Client: A lone aspartate sits among arginines and lysines on the strands of my target, a late competence protein from Staphylococcus. What makes a nanobody better against this protein?

The target is: MKLLFKNIFDKAIHENVTDVHFIPNQNKVKIKFRKKAFLVTVETIETNTYKKLLTYMKYQAGLDVSKHNAAQSGRYAYKLKQLYYLRISTLPLSLGYESCVVRIIPQYFQKQQKFKVSINYSN

The starting nanobody is: QVQLVESGGGSVQAGGSLRLSCAASGNISNFKFMGWFRQGPGKEREGVASITIEDRITYYTDSVKGRFTISQDNAKNTIYLQMNSLKPEDTAMYFCAGIYSASDDDDEYGPKHYWGRGTQVTVSS

Co-folded model of the target and the binder:
């Protein structure tokens, strides 16, 4: 699951995507990227693959991996060339299905601000 | 801040019908997923019916399939739950909820859950 997560989110970050959406439909899950005003389907994966990926994302964001009928929200600090915060929100749709929306937030503004403040106090 | 307000609950005899409404104070198209959840006495909250706002893909728990229908009216910023052939086991507090993510939100208002306060549905035998 780590490699699948990396393939999806590295592509999203490279393309300056703000949101990644996981939309279950029957035995498949559509992966959509928000590019400006549009959601674009970029990939479709099997539901069983999605359930494993969602468990991985829940674990990384400190969510309860055993709860499928609760709305959950958390944050995953993801390092690529720079640090990104992935704000992960899940909502149960019906028995056995969960939706997931991930917002990608570059932390370089916070890191630049923190570094600027730290230099001032140390100097 | 977005609010979700449910209405249409009440008491009805078994076999009857009710229509629940969930009005959003903001633009419903900024919700990516919305749905109806219920909590019966001494039970955990469970999903009943859900809809993807853009694609209008609907989901139902098995116990309500064929009896309940979720729908949306974007002009009224509202989703509905038509509940037909009601049974006593459908008695619960019904909540509207969704994942909200507007493209113009700052980090504080990113993907968020919003929940209504609920509307009571009581089905007598």
């Amino acid at each position: 699951m780590k490699l699948l997560f990396k393939n999806i989110f590295d592509k999203a970050i490279h393309e300056n995507v703000t949101d990644v959406h996981f939309i279950p439909n029957q035995n498949k899950v559509k992966i959509k990227f928000r590019k400006k005003a549009f959601l674009v389907t970029v990939e479709t994966i099997e539901t069983n693959t999605y359930k494993k990926l969602l468990t991985y994302m829940k674990y990384q964001a400190g969510l309860d991996v055993s709860k499928h009928n609760a709305a959950q929200s958390g944050r995953y600090a993801y390092k690529l060339k720079q640090l990104y915060y992935l704000r992960i929100s899940t909502l149960p749709l019906s028995l056995g299905y969960e939706s997931c929306v991930v917002r990608i937030i570059p932390q370089y503004f916070q890191k630049q601000q923190k570094f600027k403040v730290s230099i001032n106090y140390s100097n | 801040q977005v609010q979700l307000v449910e209405s249409g609950g009440g008491s009805v005899q078994a076999g009857g019908s009710l229509r629940l409404s969930c009005a959003a104070s903001g633009n419903i198209s900024n919700f990516k997923f919305m749905g109806w959840f219920r909590q019966g006495p001494g039970k955990e909250r469970e999903g009943v019916a859900s809809i993807t706002i853009e694609d209008r893909i609907t989901y139902y728990t098995d116990s309500v399939k064929g009896r309940f229908t979720i729908s949306q009216d974007n002009a009224k910023n509202t989703i509905y739950l038509q509940m037909n052939s009601l049974k006593p086991e459908d008695t619960a507090m019904y909540f509207c909820a969704g994942i909200y993510s507007a493209s113009d939100d700052d980090d504080e208002y990113g993907p968020k859950h919003y929940w209504g306060r609920g509307t009571q549905v009581t089905v007598s035998s």

Consultant: We can follow changes made one trial after another, each on the running best. Every structure and outcome here comes from computation, with nothing measured at the bench. Residues are numbered sequentially along each chain, without an antibody numbering scheme.

Client: Does Ser101Pro/Tyr109Glu, in the binder's CDR3, leave binding unchanged?

Consultant: No, predicted binding goes down. Neither the start nor this variant has a reliable placement on the target, so contacts cannot say why.

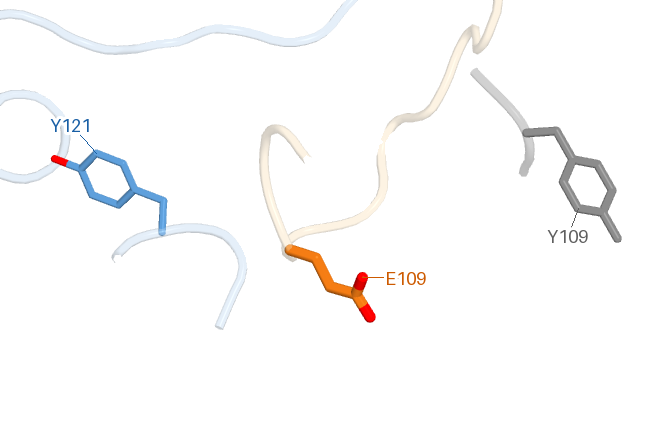
Tyr109Glu near target Tyr121, with the old binder overlaid on the new pose; close-ups show the old side chain gray, the new one orange and target residues blue. Each close-up shows one of several predicted models, with close polar atoms joined by dashes; only those that persist from model to model count as bonds in the text.

Client: Does Ala102Gly/Asp107Gly make it a weaker binder?

Consultant: Yes, it is predicted to be weaker. Two glycines could loosen CDR3, but with the pose still uncertain, that is only a guess.

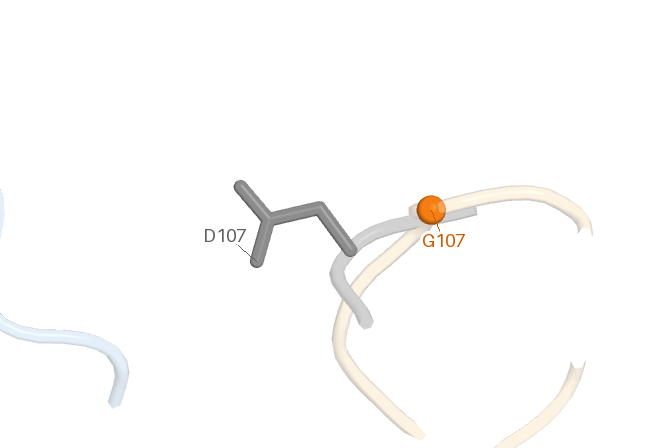
Asp107Gly, with the old binder overlaid on the new pose and no target residue close enough to draw.

Client: Compare Lys32Asp/Ala97Trp with the running best: which binds more tightly?

Consultant: The running best, as modelled. The variant reverses a CDR1 charge and adds bulk at the base of CDR3. It docks with no certainty, and the two effects cannot be separated.

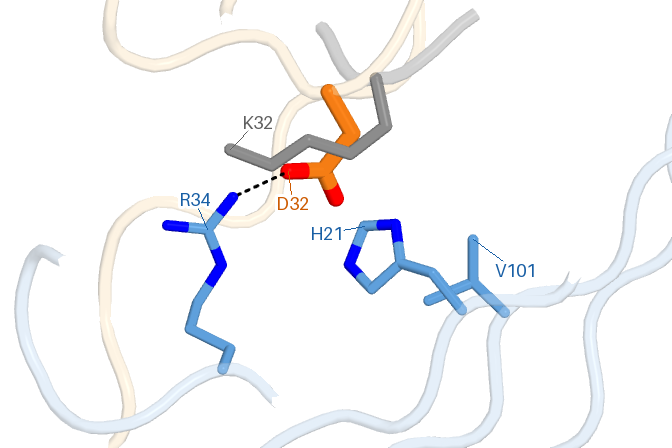
Lys32Asp with target His21, Arg34 and Val101.

Client: Suppose someone swaps in Tyr109Phe. Is that an upgrade?

Consultant: No, a predicted downgrade. Dropping the hydroxyl while keeping the ring leaves the binder's position unresolved.

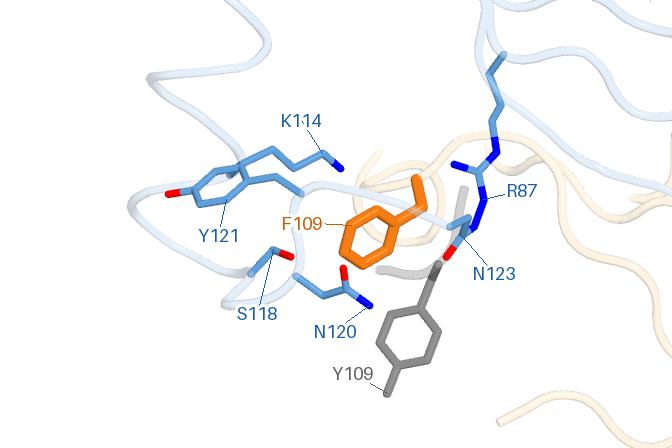
Tyr109Phe near target Arg87, Lys114 and Tyr121, with the old binder overlaid on the new pose.

Client: Is binding gained or reduced with Ala97Val?

Consultant: Reduced, in the prediction. Both larger residues tried at this position appear in poorer designs, though no dependable contacts explain it.

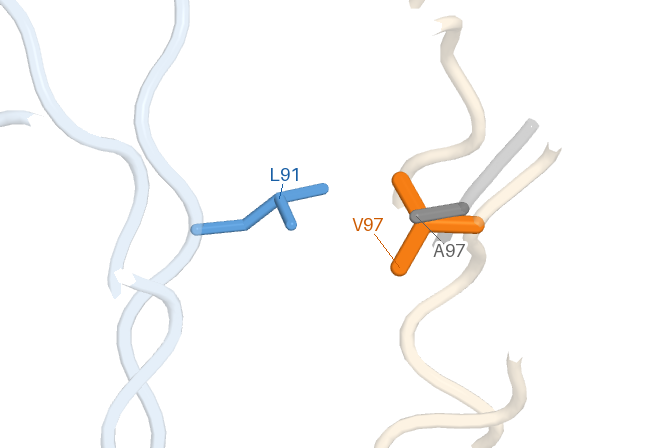
Ala97Val beside target Leu91.

Client: What is the expected affinity change for Ile99Leu/Asp107Gly?

Consultant: None to speak of is expected. This CDR3 pair yields no trustworthy pose either, so it says little about what the interface tolerates. The start remains the running best.

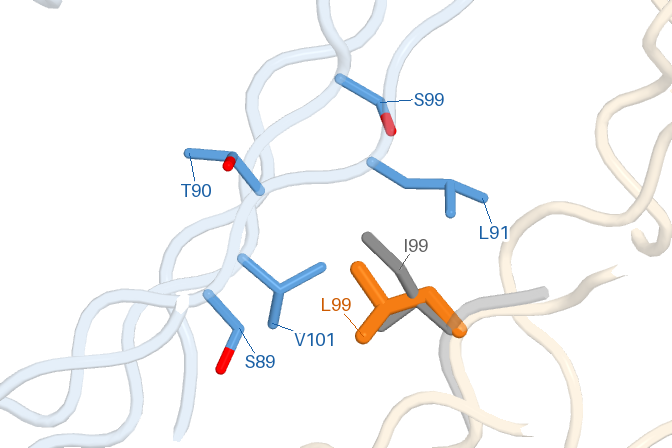
Ile99Leu with target Ser89, Thr90, Leu91 and Val101.

Client: Does Ile57Val, in CDR2, leave binding unchanged?

Consultant: No, computed binding goes down. The side chain is just one carbon smaller, and the unsettled pose offers no explanation.

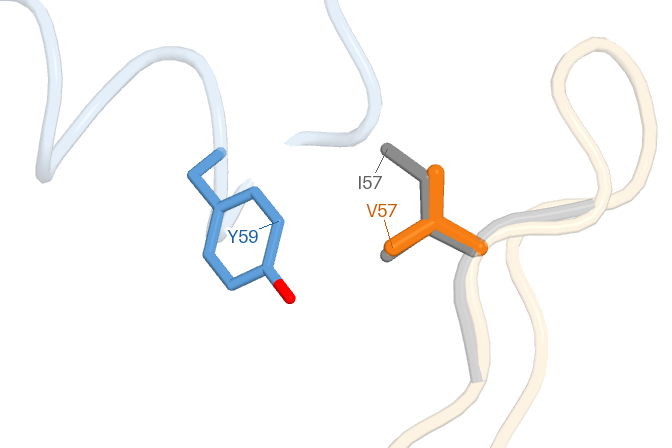
Ile57Val near the target's Tyr59, with the old binder overlaid on the new pose.

Client: Does Phe33Val/Glu108Asp weaken the binder?

Consultant: Yes, according to the prediction. CDR1 loses an aromatic ring and CDR3 gets a shorter acid. With no credible docking before or after, neither can be singled out.

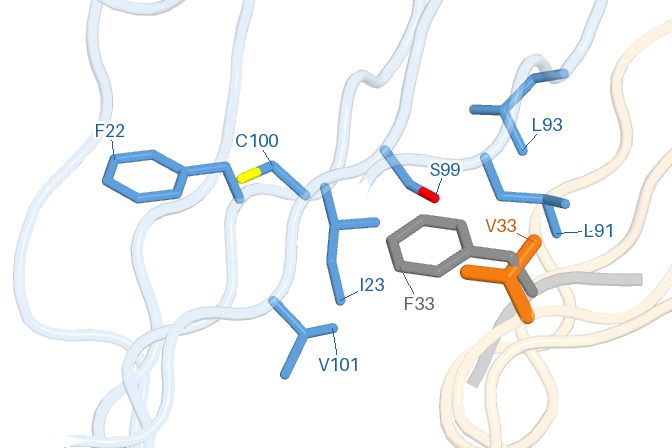
Phe33Val with target Ile23, Leu91, Leu93 and Val101.

Client: Which binds more tightly, the Tyr109Gly variant or the running best?

Consultant: The variant is predicted to, and it becomes the running best. The binder now has a credible pose, with Gly109 only grazing target Arg87 and Arg103. Since Phe here and the pair containing Glu both fare worse, my inference is that CDR3 needs the room or backbone freedom that glycine provides.

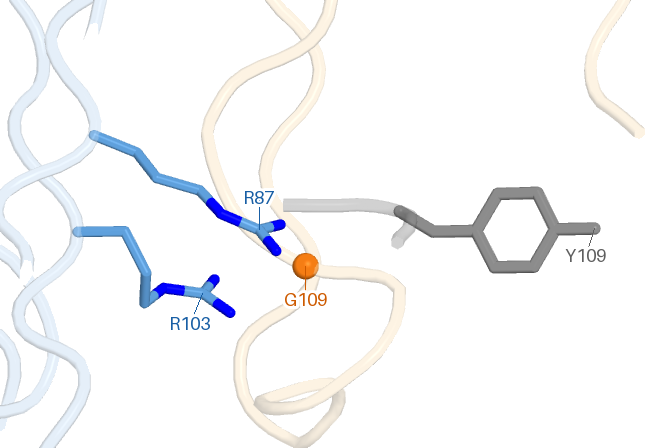
Tyr109Gly with target Arg87 and Arg103.

Client: Would Ser103Gln be an upgrade on that?

Consultant: No, more of a wash in the prediction. Binder Ser103 just brushes target Arg34 and Lys36. The longer Gln hydrogen-bonds to the backbone of target Lys36 and Ala37 and rests against Lys36, but binder Ser101 loses a hydrogen bond to target Arg34. Gain and loss may cancel, and the change is not kept.

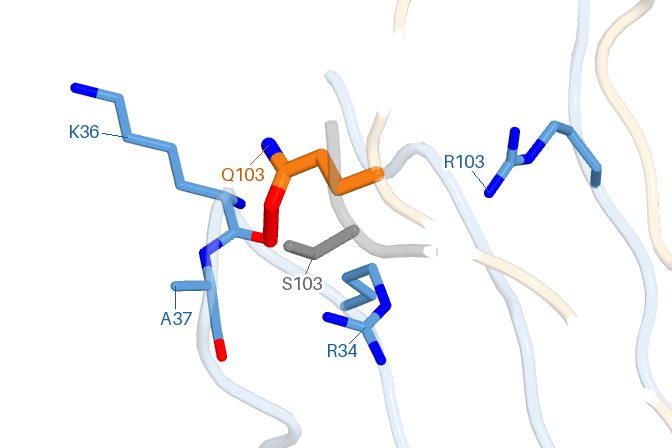
Ser103Gln with target Arg34, Lys36, Ala37 and Arg103.

Client: Is binding gained or reduced with Phe33Tyr/Ser103Arg?

Consultant: Greatly reduced, as modelled, and the pose becomes unreliable. In the running best, binder Phe33 nestles against target Ile23, Ser99 and Val101, a mostly nonpolar patch that may not accept a hydroxyl. Arg at binder position 103 would also bring positive charge toward target Arg34 and Lys36. Either could be responsible.

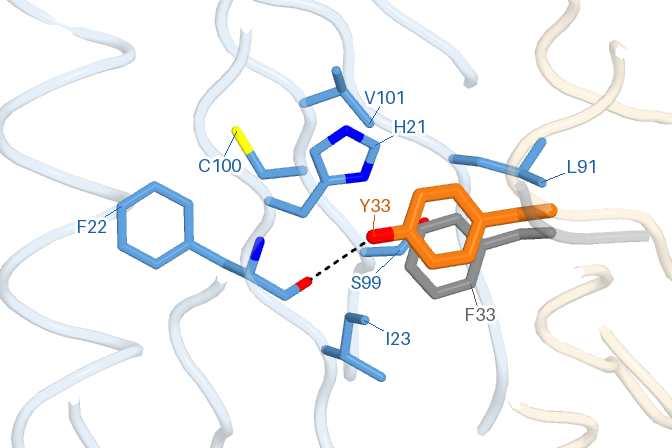
Phe33Tyr with target His21, Ile23, Ser99 and Val101.

Client: What affinity change is expected for Thr52Val?

Consultant: Essentially none is predicted. Replacing a hydroxyl with a methyl turns this CDR2 residue's glancing contact with target Ile23 into real packing. However, binder Ser101 loses both its backbone and side-chain hydrogen bonds to target Arg34, which may offset that. Thr52 stays.

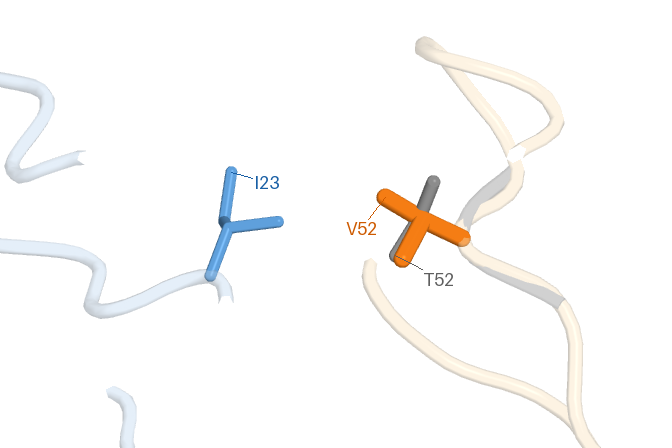
Thr52Val beside target Ile23.

Client: Does Tyr59Arg/Glu108Asp leave binding unchanged?

Consultant: No, predicted binding falls sharply, and no dependable pose remains. In the running best, Tyr59 in the binder's CDR2 hydrogen-bonds to the backbone of target Pro24 and lies against Pro24 and Leu93, while binder Glu108 hardly reaches target Arg87. The tyrosine has more to lose, although this pair does not isolate it.

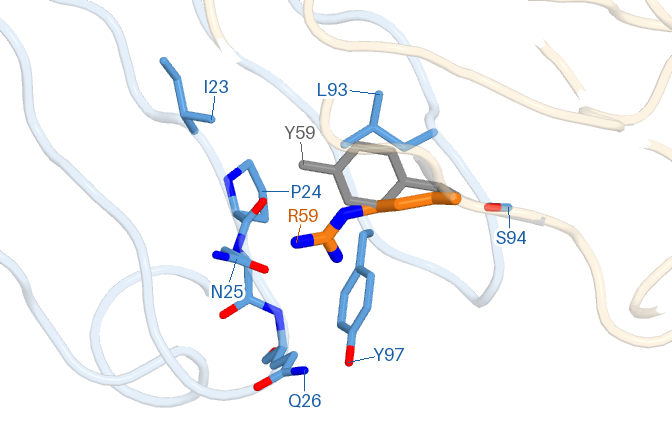
Tyr59Arg with target Pro24, Asn25 and Leu93, the variant overlaid on the earlier design's pose.

Client: Does Tyr59Ala/Asp106Ser make it a weaker binder?

Consultant: Yes, far weaker in the prediction, again without a reliable placement. Ala can supply neither the ring's packing nor its hydroxyl, whereas binder Asp106 only skims target Arg103 and Gln113 beforehand. Two large losses that share the removal of binder Tyr59 suggest it is an anchor, though each includes a second change.

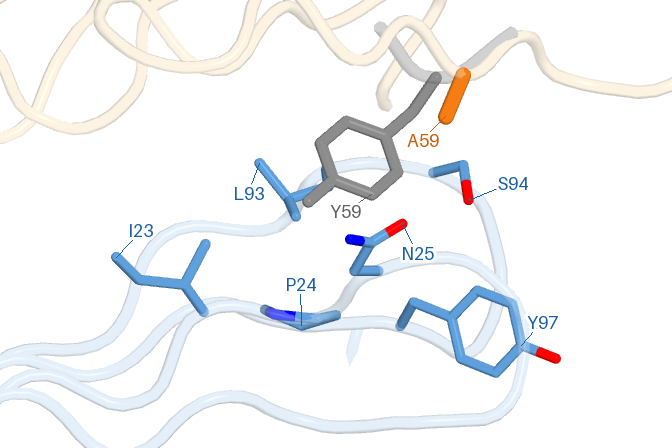
Tyr59Ala with target Ile23, Pro24 and Leu93.

Client: Compare Lys32Ala/Ser103Gln with the running best: which binds more tightly?

Consultant: The variant, by a wide predicted margin, so both changes are carried forward. Binder Lys32 leans on target His21 and holds its positive charge close to target Arg34. Ala drops that charge and only lightly meets target His21 and Val101. Binder Gln103 hydrogen-bonds to the target's Lys36 backbone and packs against Lys36 and Ala37. Binder Phe33 gains contact with target Leu93, while binder Ser101 loses its side-chain bond to Arg34.

Ser103Gln alone is a wash on the same background, so Lys32Ala appears to make the difference, perhaps with help from the Gln. Relief from repulsion and crowding is a plausible reason. The earlier Lys32Asp also removes the positive charge, but it comes with Ala97Trp and without Gly109, so it is no clean test.

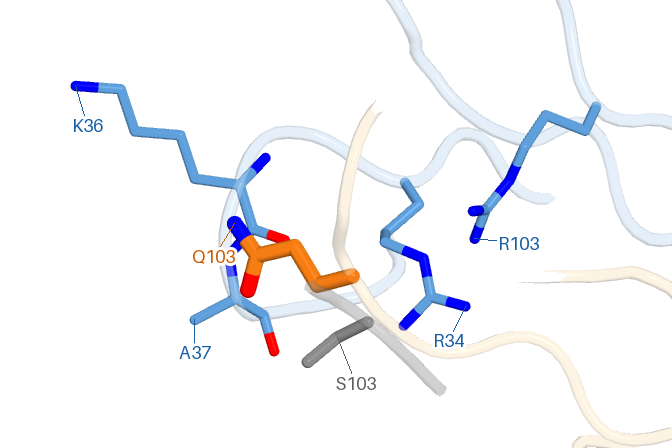
Ser103Gln with target Arg34, Lys36, Ala37 and Arg103.

Client: Suppose someone swaps in Phe33Ile/Ser101Phe. Is that an upgrade?

Consultant: No, a large predicted downgrade. Binder Phe33 covers target Ile23, Leu93, Ser99 and Val101; Ile picks up Leu91 but gives up Ile23 and Val101. Binder Ser101 hydrogen-bonds to target Asp19, the aspartate you mention, and to Arg103, with a backbone bond to Arg34. Phe instead presses on target His21 and Arg34, making only a backbone bond to Arg103, and binder Gln103 stops packing on target Lys36. Poorer nonpolar coverage and a disrupted polar network could both contribute.

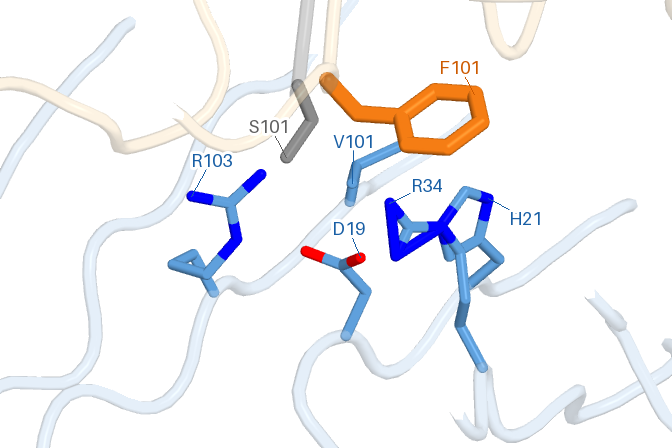
Ser101Phe with target Asp19, His21, Arg34 and Arg103.

Client: Which design is best overall?

Consultant: The one carrying Lys32Ala/Ser103Gln/Tyr109Gly. It is predicted to bind far better than the start, and its modelled interface is confident.

Its sequence is: QVQLVESGGGSVQAGGSLRLSCAASGNISNFAFMGWFRQGPGKEREGVASITIEDRITYYTDSVKGRFTISQDNAKNTIYLQMNSLKPEDTAMYFCAGIYSAQDDDDEGGPKHYWGRGTQVTVSS

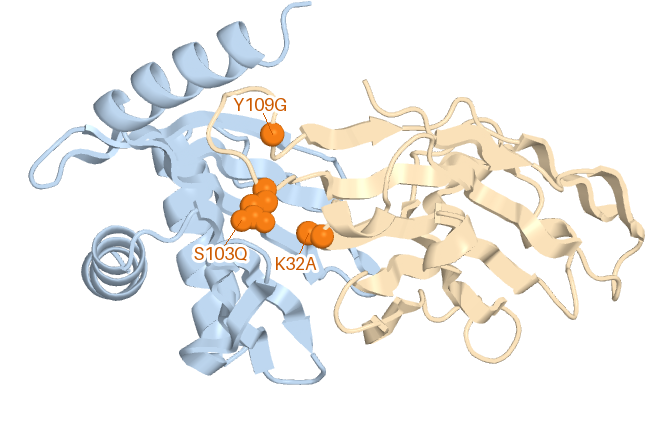
The whole final complex, with the target pale blue, the binder pale orange and side chains that differ from the start as orange spheres.

Client: So what does this target want from a binder?

Consultant: The predictions favor nonpolar side chains over the target's strands around Ile23, Leu91, Leu93 and Val101. Binder Phe33 sits centrally, Phe37 and Ile99 cover Leu91, and Tyr59 combines ring packing with a hydrogen bond to the target's Pro24 backbone. Every variant replacing binder Phe33 or Tyr59 fares worse, though always alongside another change.

Around the target's charged residues, they favor small or polar partners. That means Ala at binder position 32, Gly at 109, and Ser at 101 to bridge target Asp19 and Arg103. Gln at binder position 103 reaches the target's Lys36 loop, though it brings no predicted gain alone.

The final model also has salt bridges from binder Asp55 to target Lys32 and from binder Asp107 to target Lys114, with binder Pro111 and His113 lying against target Ser89. No trial on a well-placed design tests these.

The predictions argue against positive charge near target Arg34, rings at binder positions 101 and 109, and removing either aromatic anchor. They also caution against assuming that an extra contact helps, since it can cost a hydrogen bond elsewhere.